Reshaping a minibinder against chorismate mutase

The starting design is a 63-residue minibinder that lays two helices against chorismate mutase.

Target sequence: MPDDIGVISMVTKAVRGAIKVEDNRAMLIQEASIRLMKELITRNSIAEMDVVSIIFSITKDLTRLNPATSLRSIGFHEIPLFCVQEAFIEGQHSRIIRVLLTFNADEEKTPQPVYLNGAEILRPDLTA

Starting binder: QRRRRRRLSRRERRRRRRRYWIRKMAAELLKNILEEGDYSEEDRESAMRLVREMLEEEAEEEQ

A model of the two together, with the target as the first chain:
Amino acid sequence: MPDDIGVISMVTKAVRGAIKVEDNRAMLIQEASIRLMKELITRNSIAEMDVVSIIFSITKDLTRLNPATSLRSIGFHEIPLFCVQEAFIEGQHSRIIRVLLTFNADEEKTPQPVYLNGAEILRPDLTA
Amino acid sequence: QRRRRRRLSRRERRRRRRRYWIRKMAAELLKNILEEGDYSEEDRESAMRLVREMLEEEAEEEQ
Repeated sequence: MPDDIGVISMVTKAVRGAIKVEDNRAMLIQEASIRLMKELITRNSIAEMDVVSIIFSITKDLTRLNPATSLRSIGFHEIPLFCVQEAFIEGQHSRIIRVLLTFNADEEKTPQPVYLNGAEILRPDLTA
Repeated sequence: QRRRRRRLSRRERRRRRRRYWIRKMAAELLKNILEEGDYSEEDRESAMRLVREMLEEEAEEEQ
């Protein structure tokens, strides 16, 4: 038997999430961003050193706080963070923060997406 | 009796680092709540509820 048994290959994976924000107020945007990230890292067993990058998008009706800037100040200092405005499409849901979290994990890891506070309607195929 | 230092598996070390990360988030959010005076009482209470939830989940995982 070759001596390569037990080698665990780390690969890059991505997981998505979203949360609906109750209103366009800075504290609520910060709370929602933190809740979304806490659930993503908990459900996917992600530690800070595993994270490659985090990309947020926000709908155009969320204007009082940038999730990326907000999170950098509260524990995401070493992680590349970016935020864009979600493309506007007629009929889209209002006040949505979305995230794409890219992280290193064992090859067999199955990413667990997170949809909170009304964002579940974006992926009815994933929610129970 | 001397406490023995337990060797942690890779999984346990990563779990501890994740819990520290969550605790750090909670602490910084709490600092923002206490330092910013312009939030409504309802918003402040909502944020404090999140802080408590984050710290309670942290304690339960230590069991």

The first helix sets Trp21 among the target's Ile41, Val51, Phe76 and Ile79. The second rests Leu50 and Met54 against target Ile34, with acidic side chains reaching nearby arginines and a lysine. All the structures, gains and losses here are computed, not measured. Each step makes substitutions in the parent, the best binder so far, and residues belong to the binder unless labelled as the target's.

The first step changes Arg10 to His, Arg17 to Phe and Glu57 to Asp. Arg10 grazes the target, Arg17 lies against target Met49, and Glu57 forms a salt bridge with target Lys38. The thing to know about this trio is that it weakens the predicted interaction. Phe17 and Asp57 keep those partners and His10 loses only faint contact, so the cause is unclear.

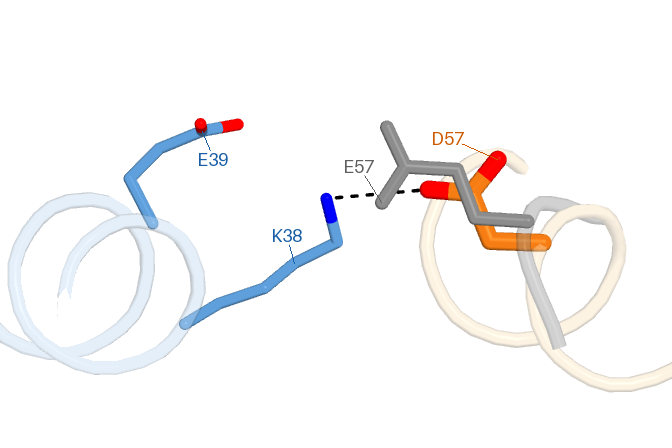
Glu57 to Asp beside target Lys38 and Glu39, with the old side chain gray, the new one orange and target residues blue. These views use one predicted model apiece and draw its polar contacts as dashes; the text follows the consensus of the predictions, so the two can differ.

Next come Ile33 to Phe, Glu57 to His and Glu61 to Asp. Ile33 and Glu61 only skim the target, while Glu57 holds its salt bridge. In a word, the prediction is worse. Phe33 meets target Met27, but Ala47 loses it. His57 moves to target Thr42, and giving up the charge pair may be the cost.

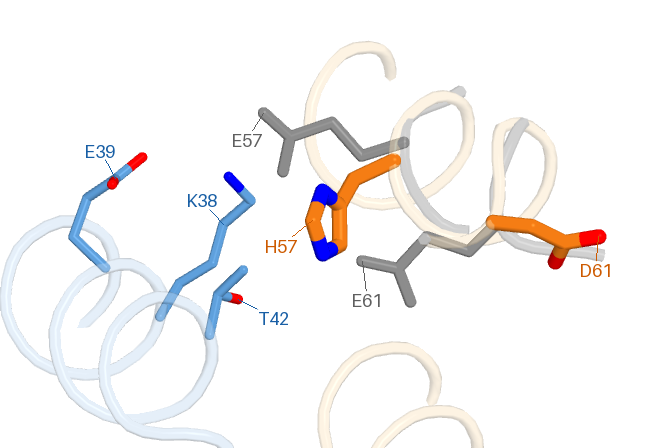
Glu57 to His and Glu61 to Asp, with target Lys38, Glu39 and Thr42.

Consider Arg14 to Tyr, Tyr39 to Met and Glu53 to Gln, at positions touching target Ser45 and Asp50, Met27, and Arg35 respectively. Predicted binding falls sharply. Tyr14 hydrogen-bonds to target Asp50 and Met39 keeps its partner, but two salt bridges go, as does Trp21's hydrogen bond to the target backbone. No single substitution can be blamed.

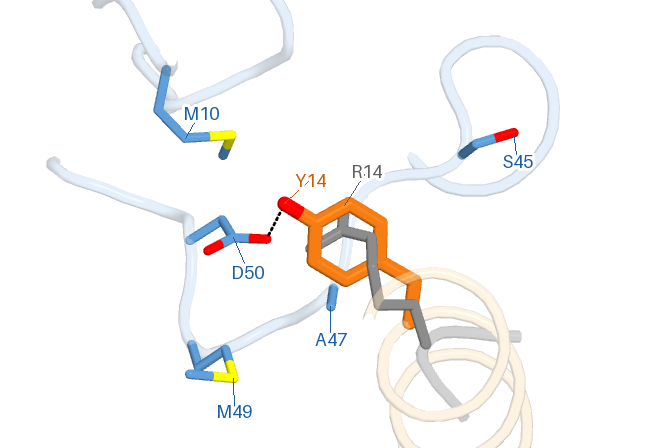
Arg14 to Tyr, with target Ser45, Ala47 and Asp50.

Now take Arg18 to Glu, Ala47 to Arg and Glu53 to Arg. Arg18 covers target Ile41, Ser45 and Ile46, Ala47 touches target Met27, and Glu53 pairs with target Arg35. Together they greatly weaken the modelled interaction. Glu18 reaches only target Thr42, and Arg47 hydrogen-bonds to target Gln30. Arg53 puts positive charge beside target Arg35, plausibly turning attraction into repulsion.

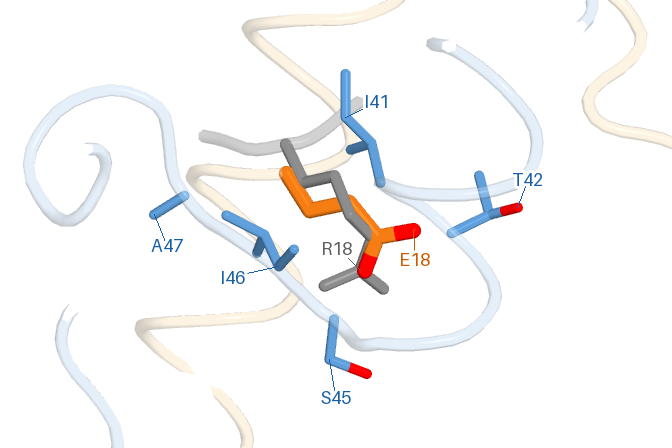
Arg18 to Glu, with target Ile41, Thr42, Ser45 and Ile46.

The following step pairs Arg3 to Leu with Asn32 to Leu. Arg3 has no lasting contact, and Asn32 brushes target Gln30. My one-word summary of the prediction is better, and this becomes the parent. Leu3 finds target Ile5, while Leu32 settles against target Met27 and Gln30. Added nonpolar contact may help, though neighbors also rearrange: Arg17 pairs with target Glu48, and Tyr20 meets target Phe76.

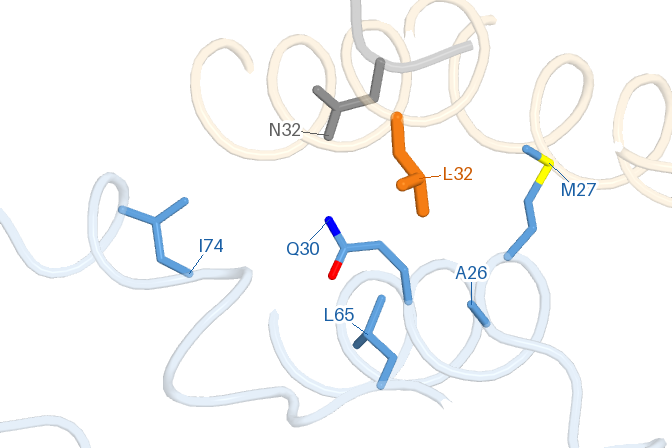
Asn32 to Leu, with target Met27, Gln30 and Ile74.

Consider Lys24 to Glu, Asp43 to His and Leu50 to Ala. Lys24 now leans on target Phe76, Asp43 pairs with target Arg25, and Leu50 spans target Glu31, Ile34 and Arg35. Binding is expected to be much worse. His43 loses the salt bridge, and Glu24 and Ala50 hardly reach the target. Alanine is probably too small to fill the leucine's space.

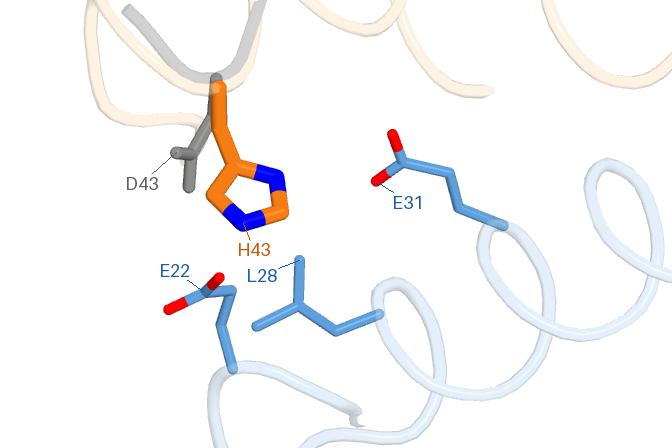
Asp43 to His, with target Glu22, Leu28 and Glu31, and the old binder laid onto the new pose.

Then come Leu32 to Glu and Asp43 to Tyr. Both old residues touch target Met27, and Asp43 also bridges to target Arg25. This pair heavily weakens the predicted interaction. Both newcomers hydrogen-bond to target Gln30, but the binder shifts and the bridge disappears. Two poor results without Asp43 suggest that its charge matters, though neither isolates it.

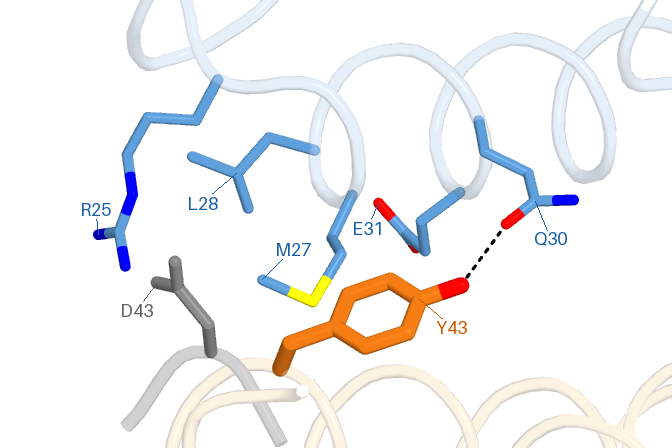
Asp43 to Tyr, with target Arg25, Met27, Gln30 and Glu31.

Next are Arg17 to Glu, Ile33 to Ala and Glu57 to Asp, whose old side chains meet target Glu48 and Met49, Met27, and Lys38 respectively. The computed verdict is far worse. Asp57 keeps its salt bridge, but Ala33 nearly loses contact and Glu17 retains only target Met49. An acid probably sits poorly so near target Glu48.

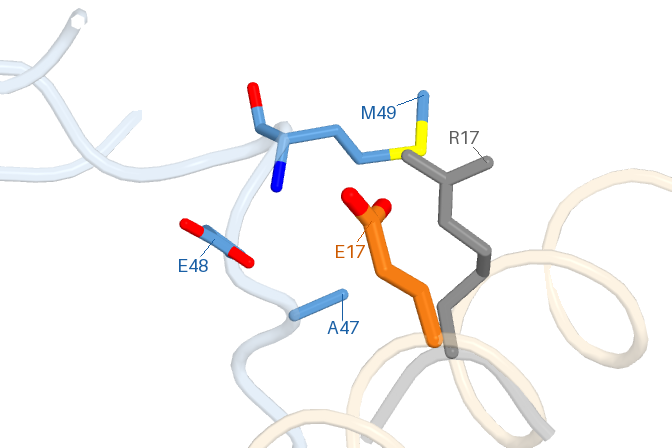
Arg17 to Glu, with target Ala47, Glu48 and Met49.

Consider Lys24 to Arg and Leu29 to Ile. Lys24 rests on target Phe76, and Leu29 against target Gln30, Glu31 and Ile34. Predicted binding drops steeply. Arg24 makes only glancing contact, and Ile29 keeps just target Ile34. Charge and greasiness are preserved, so shape is the likely problem: isoleucine branches closer to the backbone than leucine does.

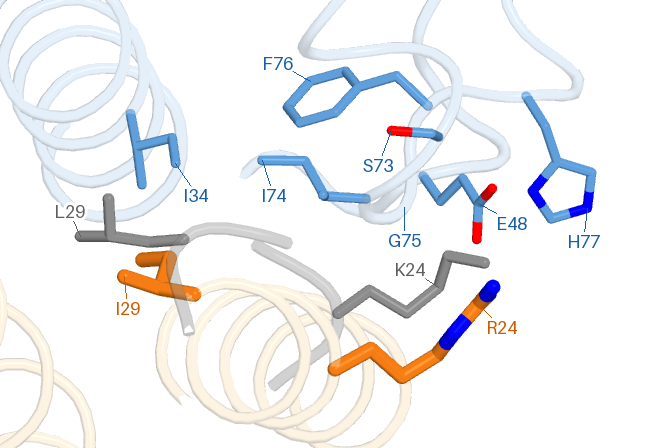
Lys24 to Arg and Leu29 to Ile, with target Ile34, Glu48, Gly75 and Phe76.

The next step makes Arg14 to Trp, Glu28 to Ala and Leu50 to Gln. Arg14 bonds to target Ser45 and Asp50, Glu28 hydrogen-bonds to target Ser73, and Leu50 covers target Ile34 and its neighbors. The modelled interaction is much weaker. Trp14 keeps only target Ser45, and Ala28 touches target Ile74. Gln50 bonds to the backbone of target Glu31 but abandons Ile34, hinting again that this position suits a sizeable nonpolar residue.

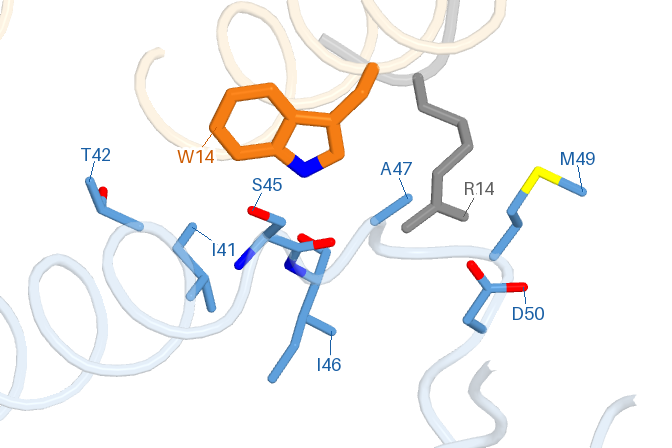
Arg14 to Trp, with target Ser45, Ala47 and Asp50.

Now come Arg18 to Ala, Leu29 to Tyr and Ser46 to Arg. Arg18 lies across target Ile41, Ser45 and Ile46, Leu29 touches target Gln30, Glu31 and Ile34, and Ser46 hydrogen-bonds to target Glu31. Summed up, the prediction is better, and all three carry forward. The binder shifts, with Ala18 against target Ser45 and Tyr29 against target Gln30 and Ile34. Arg46 forms salt bridges with target Glu22 and Glu31 and lies along target Met27 and Leu28. That charge match is an appealing explanation, but the credit is shared.

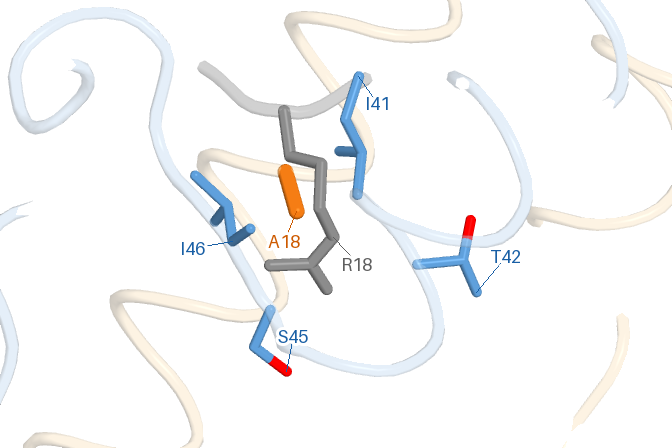
Arg18 to Ala, with target Ile41, Thr42, Ser45 and Ile46.

Consider Arg5 to Gly and Arg7 to Pro, in a loop where neither arginine holds the target. Predicted binding stays about level, so the parent stands. The replacements make no lasting contact either, which probably explains the indifference.

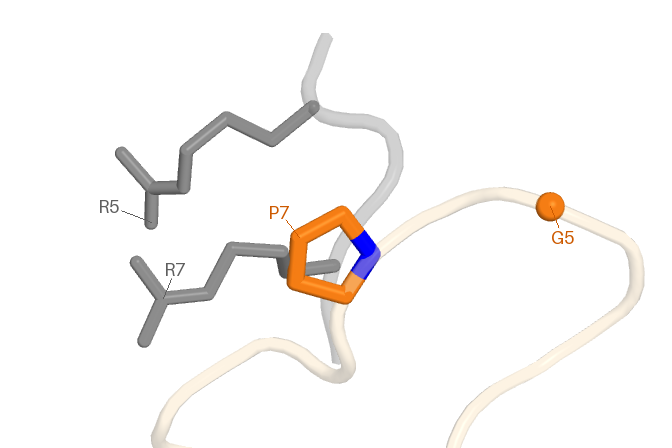
Arg5 to Gly and Arg7 to Pro, with the old binder laid onto the new pose and no target residue near enough to draw.

Next is Leu32 to Gln with Glu53 to Met. Leu32 now only skims the target, while Glu53 still pairs with target Arg35. The pair leaves the computed interaction about where it was, and is not kept. Gln32 hydrogen-bonds to target Gln30, and Met53 gives up the salt bridge. Either that bridge is worth little or the changes offset each other.

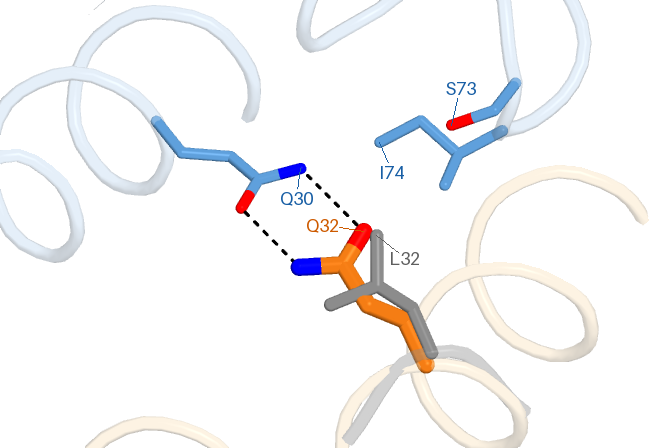
Leu32 to Gln, with target Gln30, Ser73 and Ile74.

Then come Arg14 to Phe and Leu32 to Tyr. Arg14 now touches target Met10 and bridges to target Asp50 and Asp106, while Leu32 is marginal. In a word, the prediction is neutral, and the parent stays. Phe14 loses both bridges, while Tyr32 and Tyr39 engage target Gln30, perhaps compensating.

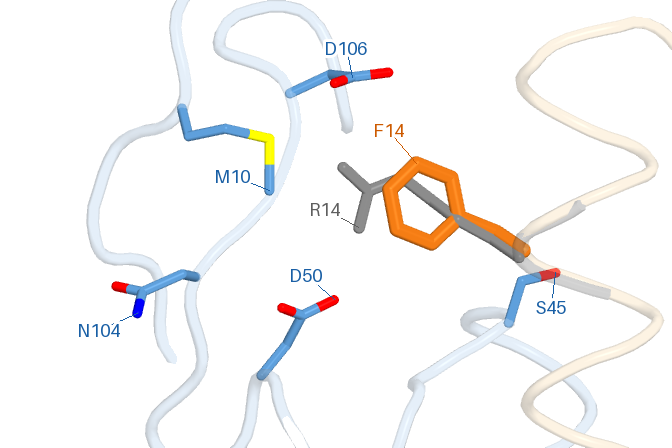
Arg14 to Phe, with target Met10, Asp50 and Asp106.

Consider Arg14 to Ile and Glu53 to Asn, where the old residues pair with target Asp50, Asp106 and Arg35. Expected binding hardly moves, and neither is adopted. Ile14 makes only faint contact and Asn53 nothing steady. These bridges appear dispensable in this parent, perhaps because water competes well for exposed charges.

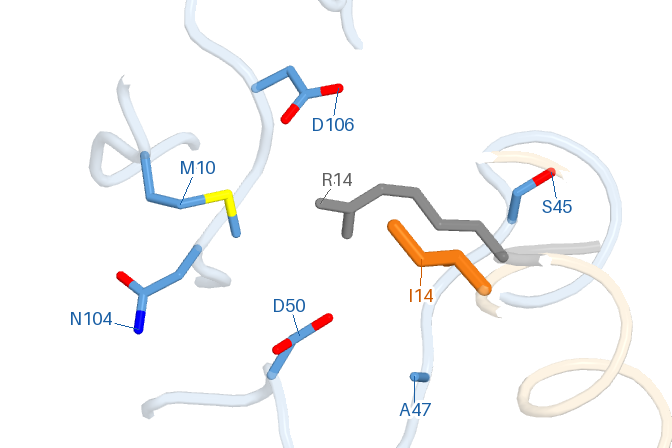
Arg14 to Ile, with target Ser45, Ala47, Asp50 and Asp106.

Another step makes Arg15 to Ala, Trp21 to Leu and Arg23 to Thr. The arginines have little or no contact, whereas Trp21 fills its hydrophobic pocket and hydrogen-bonds to the backbone of target Gly75. This set greatly weakens the predicted interaction. Ala15 and Thr23 remain peripheral. Leu21 loses target Ile46, Ala47, Val51 and Ile79, and its side chain cannot donate a hydrogen bond, making it the likely cause.

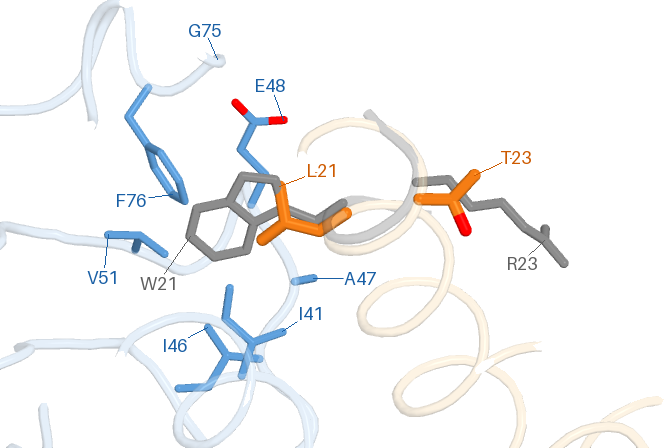
Trp21 to Leu and Arg23 to Thr, with target Ile41, Val51, Gly75 and Phe76.

Next are Arg14 to Asn and Glu28 to Asp. Arg14 holds its salt bridges, and Glu28 touches target Ile74 and bonds to the backbone of target Gly75. The computed verdict is neutral, leaving the parent in place. Asn14 rests on target Ser45 and Asp28 keeps both contacts, so the shorter acid seems sufficient.

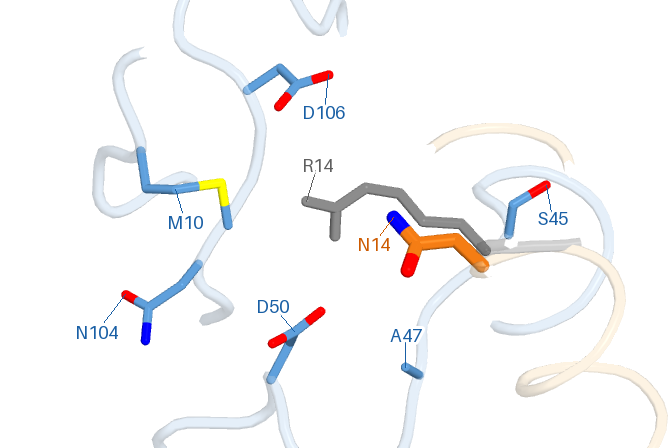
Arg14 to Asn, with target Ser45, Asp50 and Asp106.

Consider Trp21 to Leu, Tyr29 to Val and Glu57 to Asp, at positions meeting the hydrophobic pocket, target Gln30 and Ile34, and target Lys38 respectively. Predicted binding worsens. Leu21 keeps only target Ile41 and Glu48, while Val29 and Asp57 make glancing contacts. All three side chains shrink, probably leaving the interface underfilled.

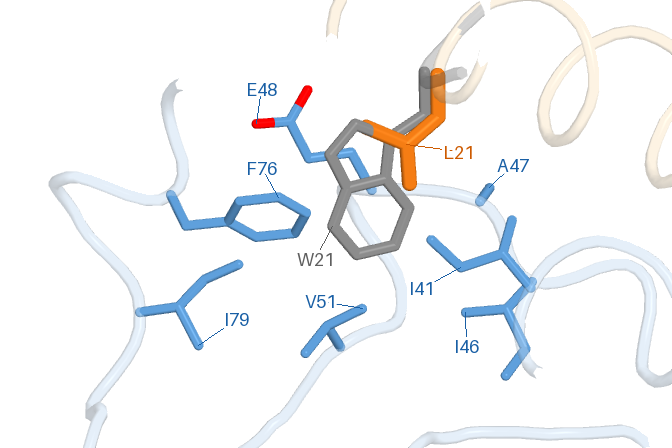
Trp21 to Leu, with target Ile41, Glu48, Val51, Phe76 and Ile79.

The best design combines Arg3 to Leu, Arg18 to Ala, Leu29 to Tyr, Asn32 to Leu and Ser46 to Arg. It is predicted to bind far better than the start, with a confidently modelled interface.

Final binder: QRLRRRRLSRRERRRRRARYWIRKMAAEYLKLILEEGDYSEEDRERAMRLVREMLEEEAEEEQ

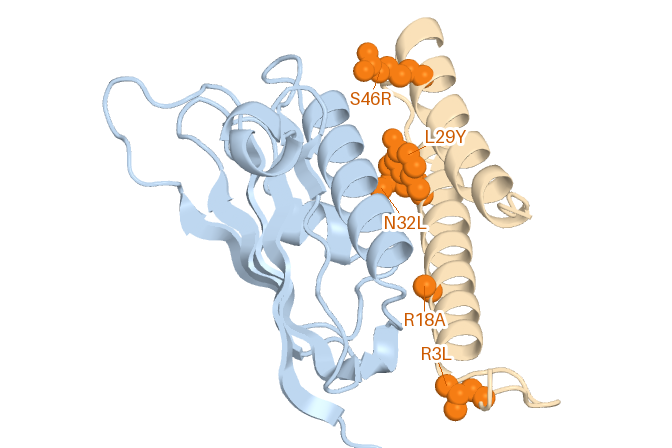
The final complex, with the target pale blue, the binder pale orange and side chains that differ from the start as orange spheres.

For this target, the predictions favor a large aromatic anchor, Trp21, in the pocket around target Ile41, Val51, Phe76 and Ile79. They favor covering target Ile34 with Tyr29, Leu50 and Met54, and matching charges with Arg46 at target Glu22 and Glu31, Asp43 at target Arg25, Glu57 at target Lys38 and Lys24 at target Glu48. A small residue is acceptable at 18, and positions 5, 7, 14, 32 and 53 look tolerant in the final design. Although no substitution was tested alone, the results argue against shrinking Trp21, small or polar residues at 50, valine or isoleucine at 29, removing the acid at 43, and placing like charges beside target Arg35 or Glu48.